A nanobody against a RelE/ParE family toxin

The surface this nanobody covers combines the edge of the target's N-terminal strand with a neighbouring helical face, where hydrophobic side chains lie among polar and charged ones. The target is a RelE/ParE family toxin from a type II toxin-antitoxin system of Hyphomicrobiales.

Target sequence: MIRFAPEAVDDLARVRDFLDVNSPDAAKRAIATLFAALQRLEDFPNLGRPTDDVSIRQIVVPFGSACYVLRYVLGDNGDLLVLRVWHGREART

Starting nanobody: QVQLVESGGGLVQAGGSLRLSCAASGFTIEGVLMYWYRQAPGKEREWVAAILDDEVFTEYADSVKGRFTISRDNAKNTVYLQMNSLKPEDTAVYYCYVKSSGKYWGQGTQVTVSA

This is the structural model for those sequences.
Amino acid sequence: MIRFAPEAVDDLARVRDFLDVNSPDAAKRAIATLFAALQRLEDFPNLGRPTDDVSIRQIVVPFGSACYVLRYVLGDNGDLLVLRVWHGREART
Amino acid sequence: QVQLVESGGGLVQAGGSLRLSCAASGFTIEGVLMYWYRQAPGKEREWVAAILDDEVFTEYADSVKGRFTISRDNAKNTVYLQMNSLKPEDTAVYYCYVKSSGKYWGQGTQVTVSA
């Protein structure tokens, strides 16, 4: 099961809204690209690289010349909790 | 004990509409990525639509885009698939799906679209 923390749902909305201002087609493609990455994570939950916290992993999702970072927790039962969705190299403070 | 129960299937003429429901129990659907799949006779199960949030994150297979709408009601713990402008090629068993520790599919609901 892939669950999203409230902050991650807000992050997705921010990604779409930012791209919609300049290109509604780019916003749609970005969401579709993130969806495809989530499908890969459902099949391969350990695909992301571990972070400093042993329970937290992240995956980089390429999109054009940029990328997004999905940060997630892998639960004991194989469930995924998406914590954040960031544009690559965003400050995380 | 995750359980998904589909309903709303039936026989409909081409151009008609149906609304499928997926009642979930054993977990709360809010914040969970939920799916509709379908399987036509003699074919592999194929993805139809996905939802996290009605306004933020919905996705559709190209074959149904513009005709089908996925939605949810968190208070009823239910996911819906509104199917409009139905075609004979939409004939299939429709499944609600969530990937949990047990990987749970519903029992499916038959949709038959006659020419």

All structures and binding effects here are computed, not measured. Numbering runs sequentially along each chain and follows no antibody scheme. Changes are always in the binder, and each mutant is built from and compared with the best design so far, called the parent.

L33D/F57Y in the binder is predicted to weaken binding. In the parent, L33 of CDR1 makes a backbone hydrogen bond with target I2 and rests against target I2 and L38, while F57 of CDR2 lies among target L12, I31, F35 and L38. The mutant cannot be placed reliably, so its contacts are unknown. Burying a charge or a hydroxyl among these hydrophobic groups is a plausible cost, and the parent stays.

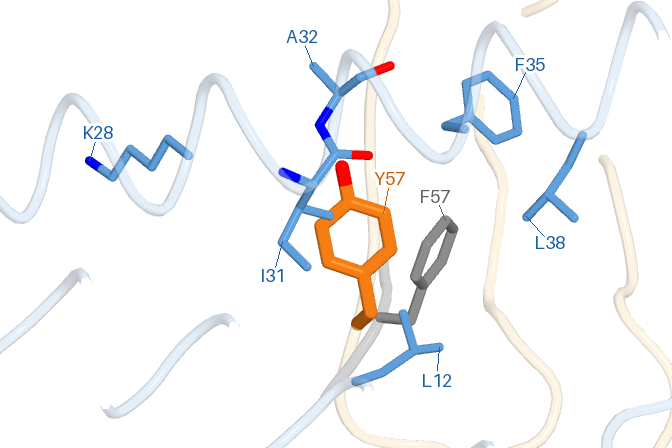
F57Y, overlaid on the parent's pose, with the old side chain gray, the new one orange, and target L12, K28, I31, A32, F35 and L38 blue. Here and below, any dashes link polar atoms that lie close in one sampled model; the text follows the consensus of the predictions, so the two can differ.

For Y35R/E55Q, the predicted outcome is about the same affinity. Binder Y35 leans on target F35 and hydrogen bonds to target Q39 and E42. Arginine keeps the first contact and trades the hydrogen bonds for a salt bridge to target E42, perhaps an even exchange. CDR2 position 55 bonds to target R16 through its backbone, which glutamine also does. Neither change is kept.

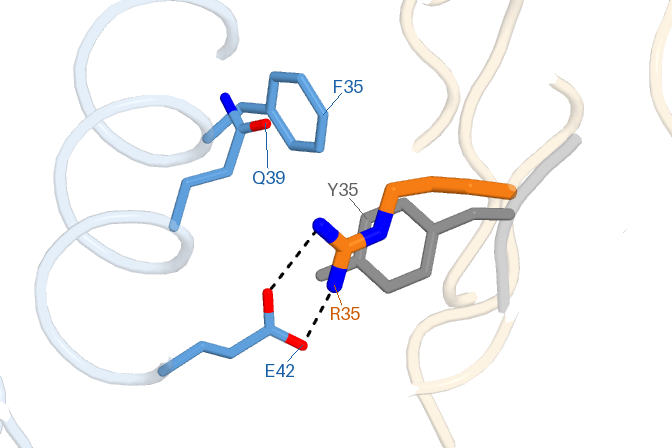
Y35R beside target F35, Q39 and E42.

Compared with the parent, the binder carrying E55D/G102E shows a predicted gain in affinity. The shorter aspartate keeps both the negative charge and the backbone hydrogen bond to target R16. Position 102 in CDR3 has no lasting contact with the target before or after. The contacts do not explain the gain, but this mutant becomes the parent.

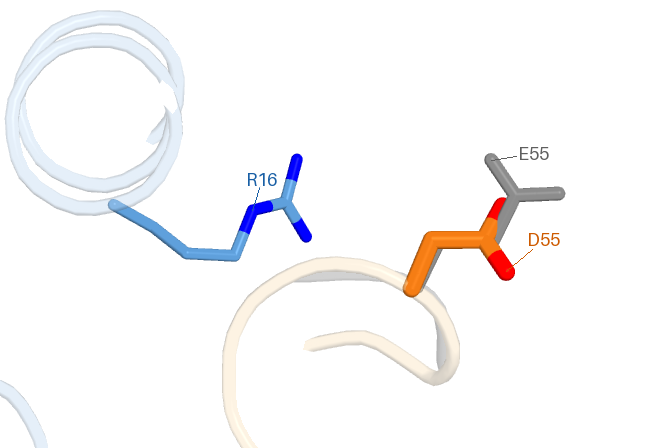
E55D beside target R16.

Given L33Y/V56H, binding is expected to be greatly diminished. Binder L33 sits against target I2 where the two backbones pair, and V56 in CDR2 touches target L12 and A13. No dependable complex emerges for the mutant. Tyrosine may crowd the strand pairing, or histidine may be too polar for the small hydrophobic patch. Both are dropped.

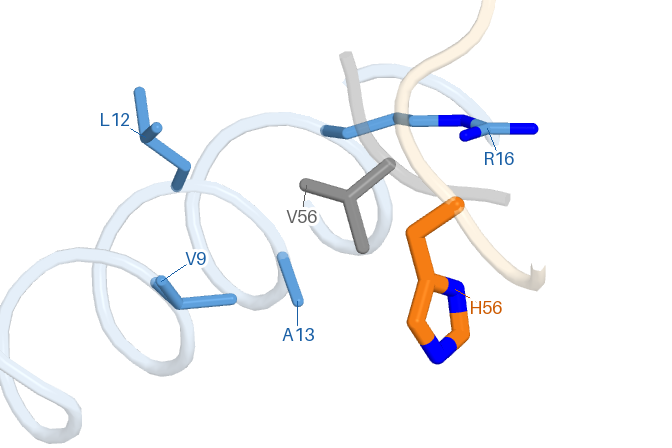
V56H with target V9, L12, A13 and R16.

The thing to know about Y35S/F57G is that it sharply weakens the modelled interaction. The parent's two rings cover much of the helical face, Y35 meeting target F35 and Q39, and F57 meeting target L12, I31, L34, F35 and L38. The mutant's placement is uncertain, but serine and glycine would presumably leave much of this surface bare. The parent stands.

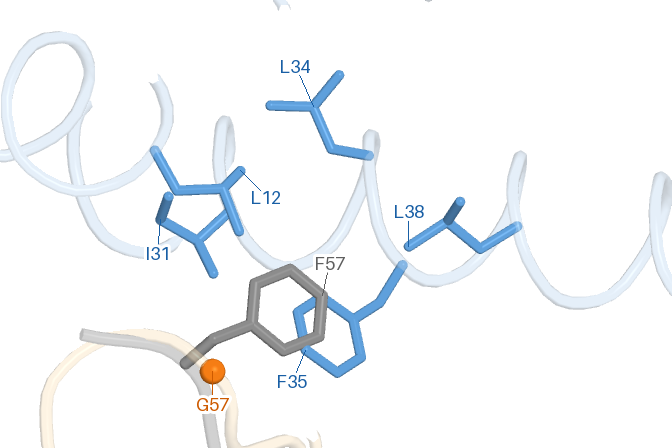
F57G with target L12, I31, L34, F35 and L38.

K99Y/S101G is predicted to weaken binding severely. In CDR3, K99 pairs its backbone with target M1, hydrogen bonds to the backbone of target E42 and forms a salt bridge with target D43, whereas S101 only grazes target N77. Losing the positive charge beside two acidic residues is a likely cause, although the mutant has no trustworthy structure and glycine could also loosen the loop. Neither change carries forward.

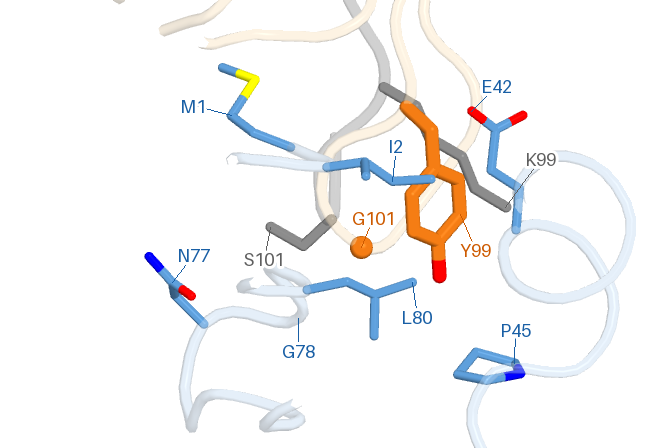
K99Y/S101G with target M1, I2, E42, P45, N77, G78 and L80.

For F27Y/D55Y, the prediction is a loss of affinity. Tyrosine at CDR1 position 27 still touches target M1, and tyrosine at 55 keeps the backbone bond to target R16, so the contacts offer no explanation. Removing a negative charge near that arginine might matter, though the earlier mutant containing neutral Q55 holds level. The parent is retained.

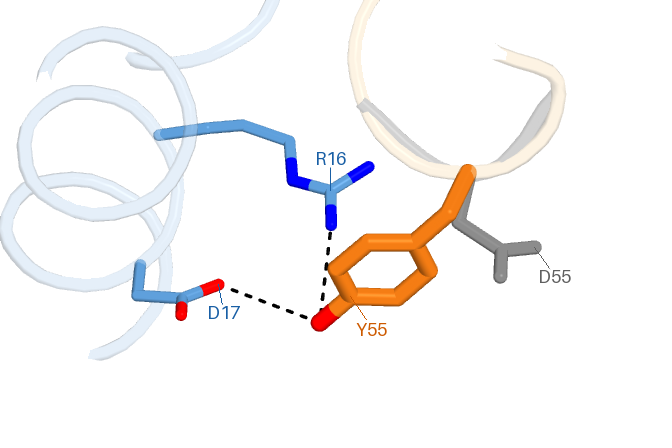
D55Y beside target R16 and D17.

Relative to the parent, the binder carrying L33F/V98I shows a large computed loss of affinity. Binder L33 and V98 lie against target I2 and M1 respectively, and the mutant finds no convincing position. Both replacements are hydrophobic but bigger, which suggests little spare room along the target's first strand. The pair is discarded.

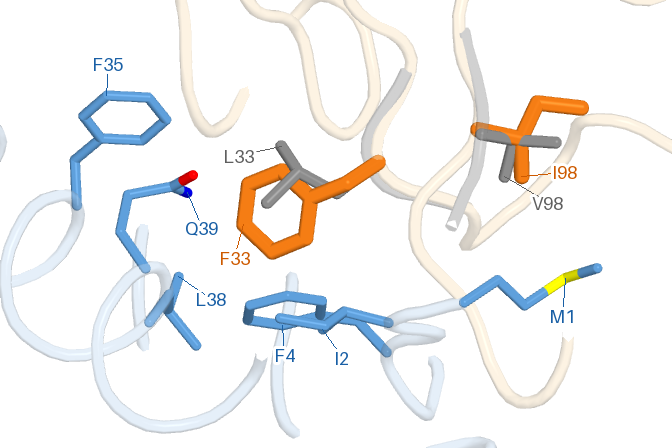
L33F/V98I, overlaid on the parent's pose, with target M1, I2, F4, F35, L38 and Q39.

With G31N/V56I, binding is expected to improve. Binder G31 in CDR1 offers only a backbone hydrogen bond to target F4. Asparagine preserves it and adds contacts with target F4 and V9. Isoleucine at 56 meets target L12 and A13 as valine does, with one more carbon. Fuller packing at either site could account for the gain, and both changes enter the parent.

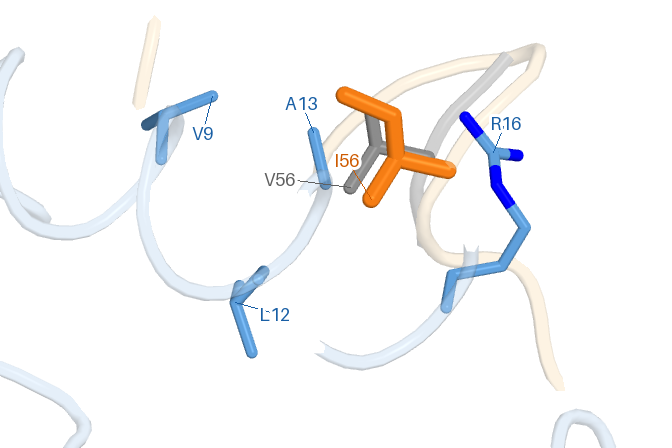
V56I with target V9, L12, A13 and R16.

The main point about Y35F/E59L is that it greatly weakens the predicted interaction. The first change removes the hydroxyl that bonds to target Q39 and E42. The second replaces a CDR2 glutamate that lies against target A32 and F35 and hydrogen bonds to the backbone of that alanine. Lost polar contacts are a reasonable guess at the cause, since the mutant cannot be positioned with confidence. The parent stays.

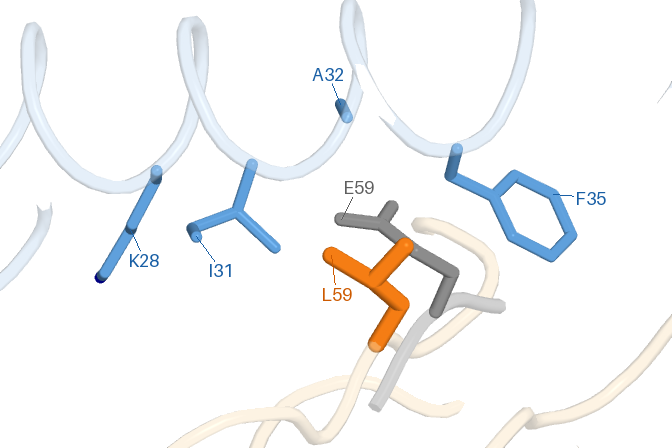
E59L with target K28, I31, A32 and F35.

A50M/I56V in the binder strongly weakens modelled binding. The small A50 of CDR2 sits directly against target F35, and I56 covers target L12 and A13. The new contacts cannot be determined. Because valine at 56 is accommodated in earlier parents, suspicion falls mainly on methionine crowding the target's ring, though that change is never tested alone. Neither is adopted.

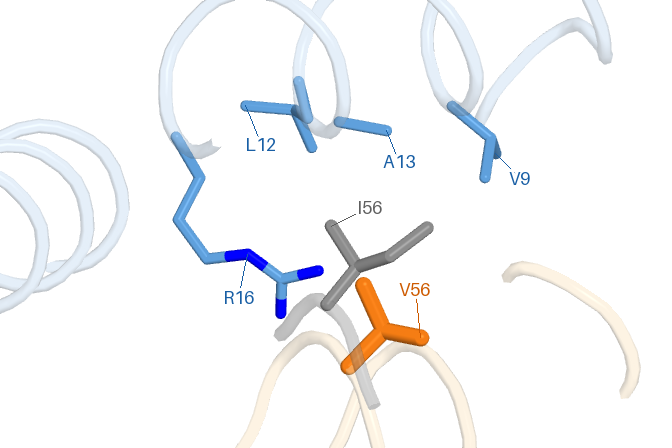
I56V with target V9, L12, A13 and R16.

For Y35Q/S100M, the predicted outcome is a large loss of affinity, with no settled binding arrangement. Glutamine can form hydrogen bonds but lacks the ring that binder Y35 lays against target F35 and Q39. Methionine adds bulk in CDR3, where S100 only brushes target M1 and D79. Either could be responsible, and the parent is unchanged.

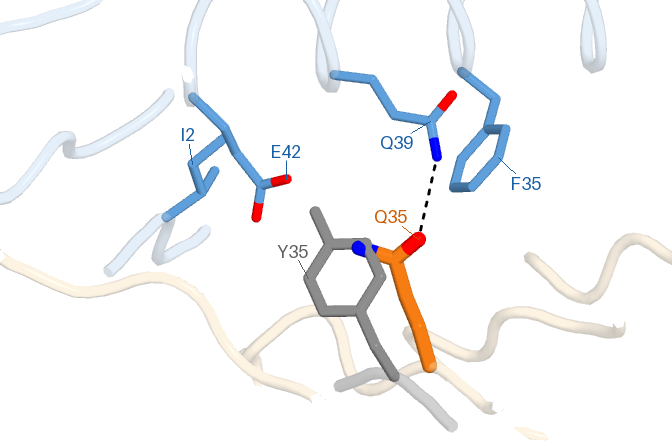
Y35Q with target I2, F35, Q39 and E42.

Next to the parent, the binder carrying Y35W/S100N shows essentially no change in predicted affinity. Tryptophan spreads over target F35, Q39 and E42 without the tyrosine's hydrogen bonds, while N100 reaches target G78 and hydrogen bonds to target D79. Elsewhere, binder L33 gains contact with target L38, N31 loses its packing against target F4, and E59 loses its bond to target A32. Gains and losses appear to cancel, and the pair is not kept.

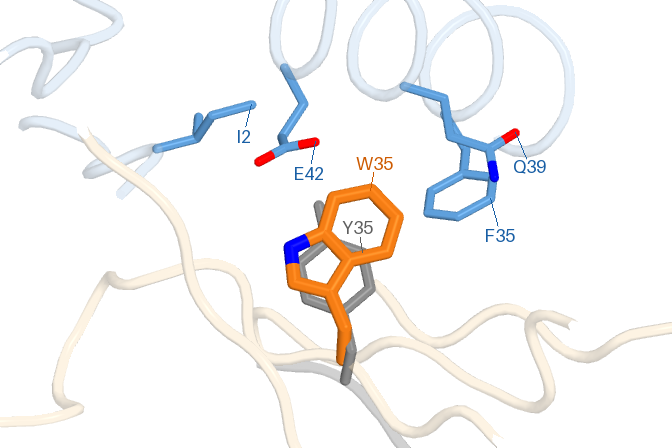
Y35W with target I2, F35, Q39 and E42.

Given F57M/S100T, the expectation is improved binding. Methionine touches the same target residues as phenylalanine, namely L12, I31, F35 and L38, while T100 skims target M1 and no longer target D79. Binder L33 picks up target L38, and E59 gives up its hydrogen bond to target A32. A flexible hydrophobic chain may fit this patch better than a rigid ring, but the two changes cannot be separated. This mutant becomes the parent.

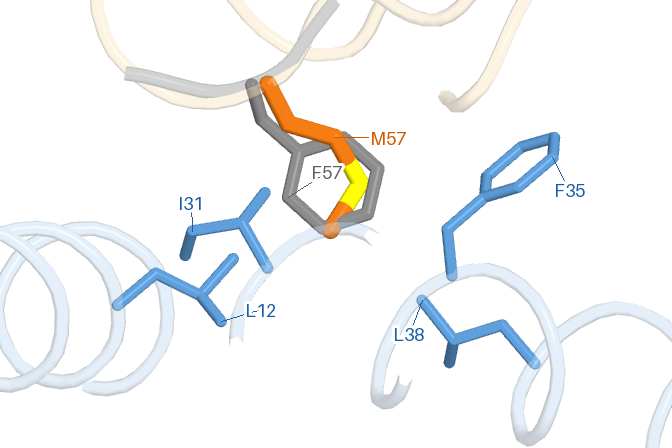
F57M with target L12, I31, F35 and L38.

What matters about Y35N/I56W is that it weakens the computed interaction by a wide margin. Asparagine is probably too short to replace tyrosine's bonds to target Q39 and E42, and tryptophan may be too large for isoleucine's place against target L12 and A13. There is no reliable structure to check either idea, and both changes are dropped.

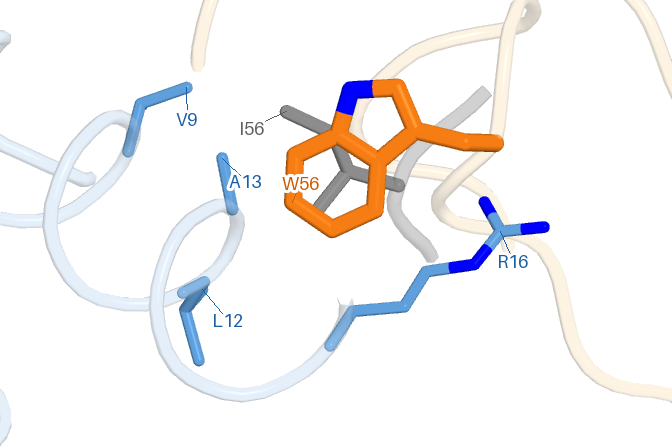
I56W with target V9, L12, A13 and R16.

N31T/S101G is predicted to weaken binding. Threonine keeps the backbone bond and packing with target F4 but loses asparagine's contact with target V9, and binder L33 loses touch with target L38. Glycine at 101 turns a glancing contact with target N77 into a backbone hydrogen bond, apparently too little to compensate. The parent stands.

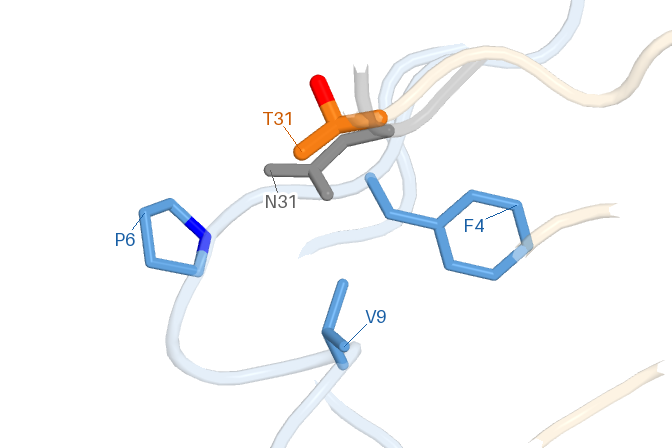
N31T with target F4, P6 and V9.

For Y35L/T100K, the prediction is a large loss of affinity, and the mutant's position on the target is unresolved. Leucine cannot make tyrosine's hydrogen bonds to target Q39 and E42, while lysine puts a long, charged chain where T100 only skims target M1. Either may contribute, and neither is kept.

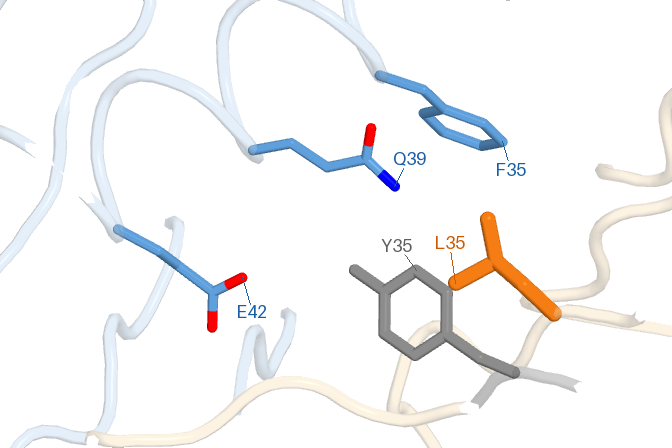
Y35L with target F35, Q39 and E42.

The best design overall carries G31N/E55D/V56I/F57M/S100T/G102E. Its predicted binding is far better than that of the starting nanobody, although the modelled interface is only moderately certain.

Final sequence: QVQLVESGGGLVQAGGSLRLSCAASGFTIENVLMYWYRQAPGKEREWVAAILDDDIMTEYADSVKGRFTISRDNAKNTVYLQMNSLKPEDTAVYYCYVKTSEKYWGQGTQVTVSA

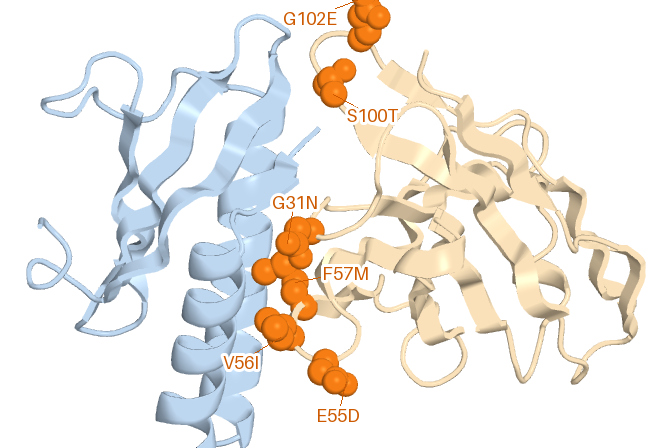
The whole final complex, with the target pale blue, the binder pale orange, and side chains that differ from the start as orange spheres.

Along the target's first strand, the predictions favor backbone pairing, from binder positions 31, 33 and 99 to target F4, I2 and M1 respectively. The preferred side chains are asparagine at 31, which also reaches target V9, leucine at 33, and lysine at 99 beside target E42. On the helical face they favor hydrophobic residues of fitting size: alanine at 50, isoleucine at 56 and methionine at 57. Binder position 35 seems to need a large side chain that covers target F35 and carries a polar group toward target E42. Tyrosine does this, and mutants with arginine or tryptophan hold level. Aspartate at 55 and glutamate at 102 are favored together, for reasons the contacts leave open.

The predictions disfavor mutants with a charge or an aromatic ring at 33, extra bulk at 50, rings at 56, glycine or tyrosine at 57, tyrosine in place of the lysine at 99, or a smaller or wholly nonpolar residue at 35. Since every change is tested with a partner, each of these single-position preferences remains an inference.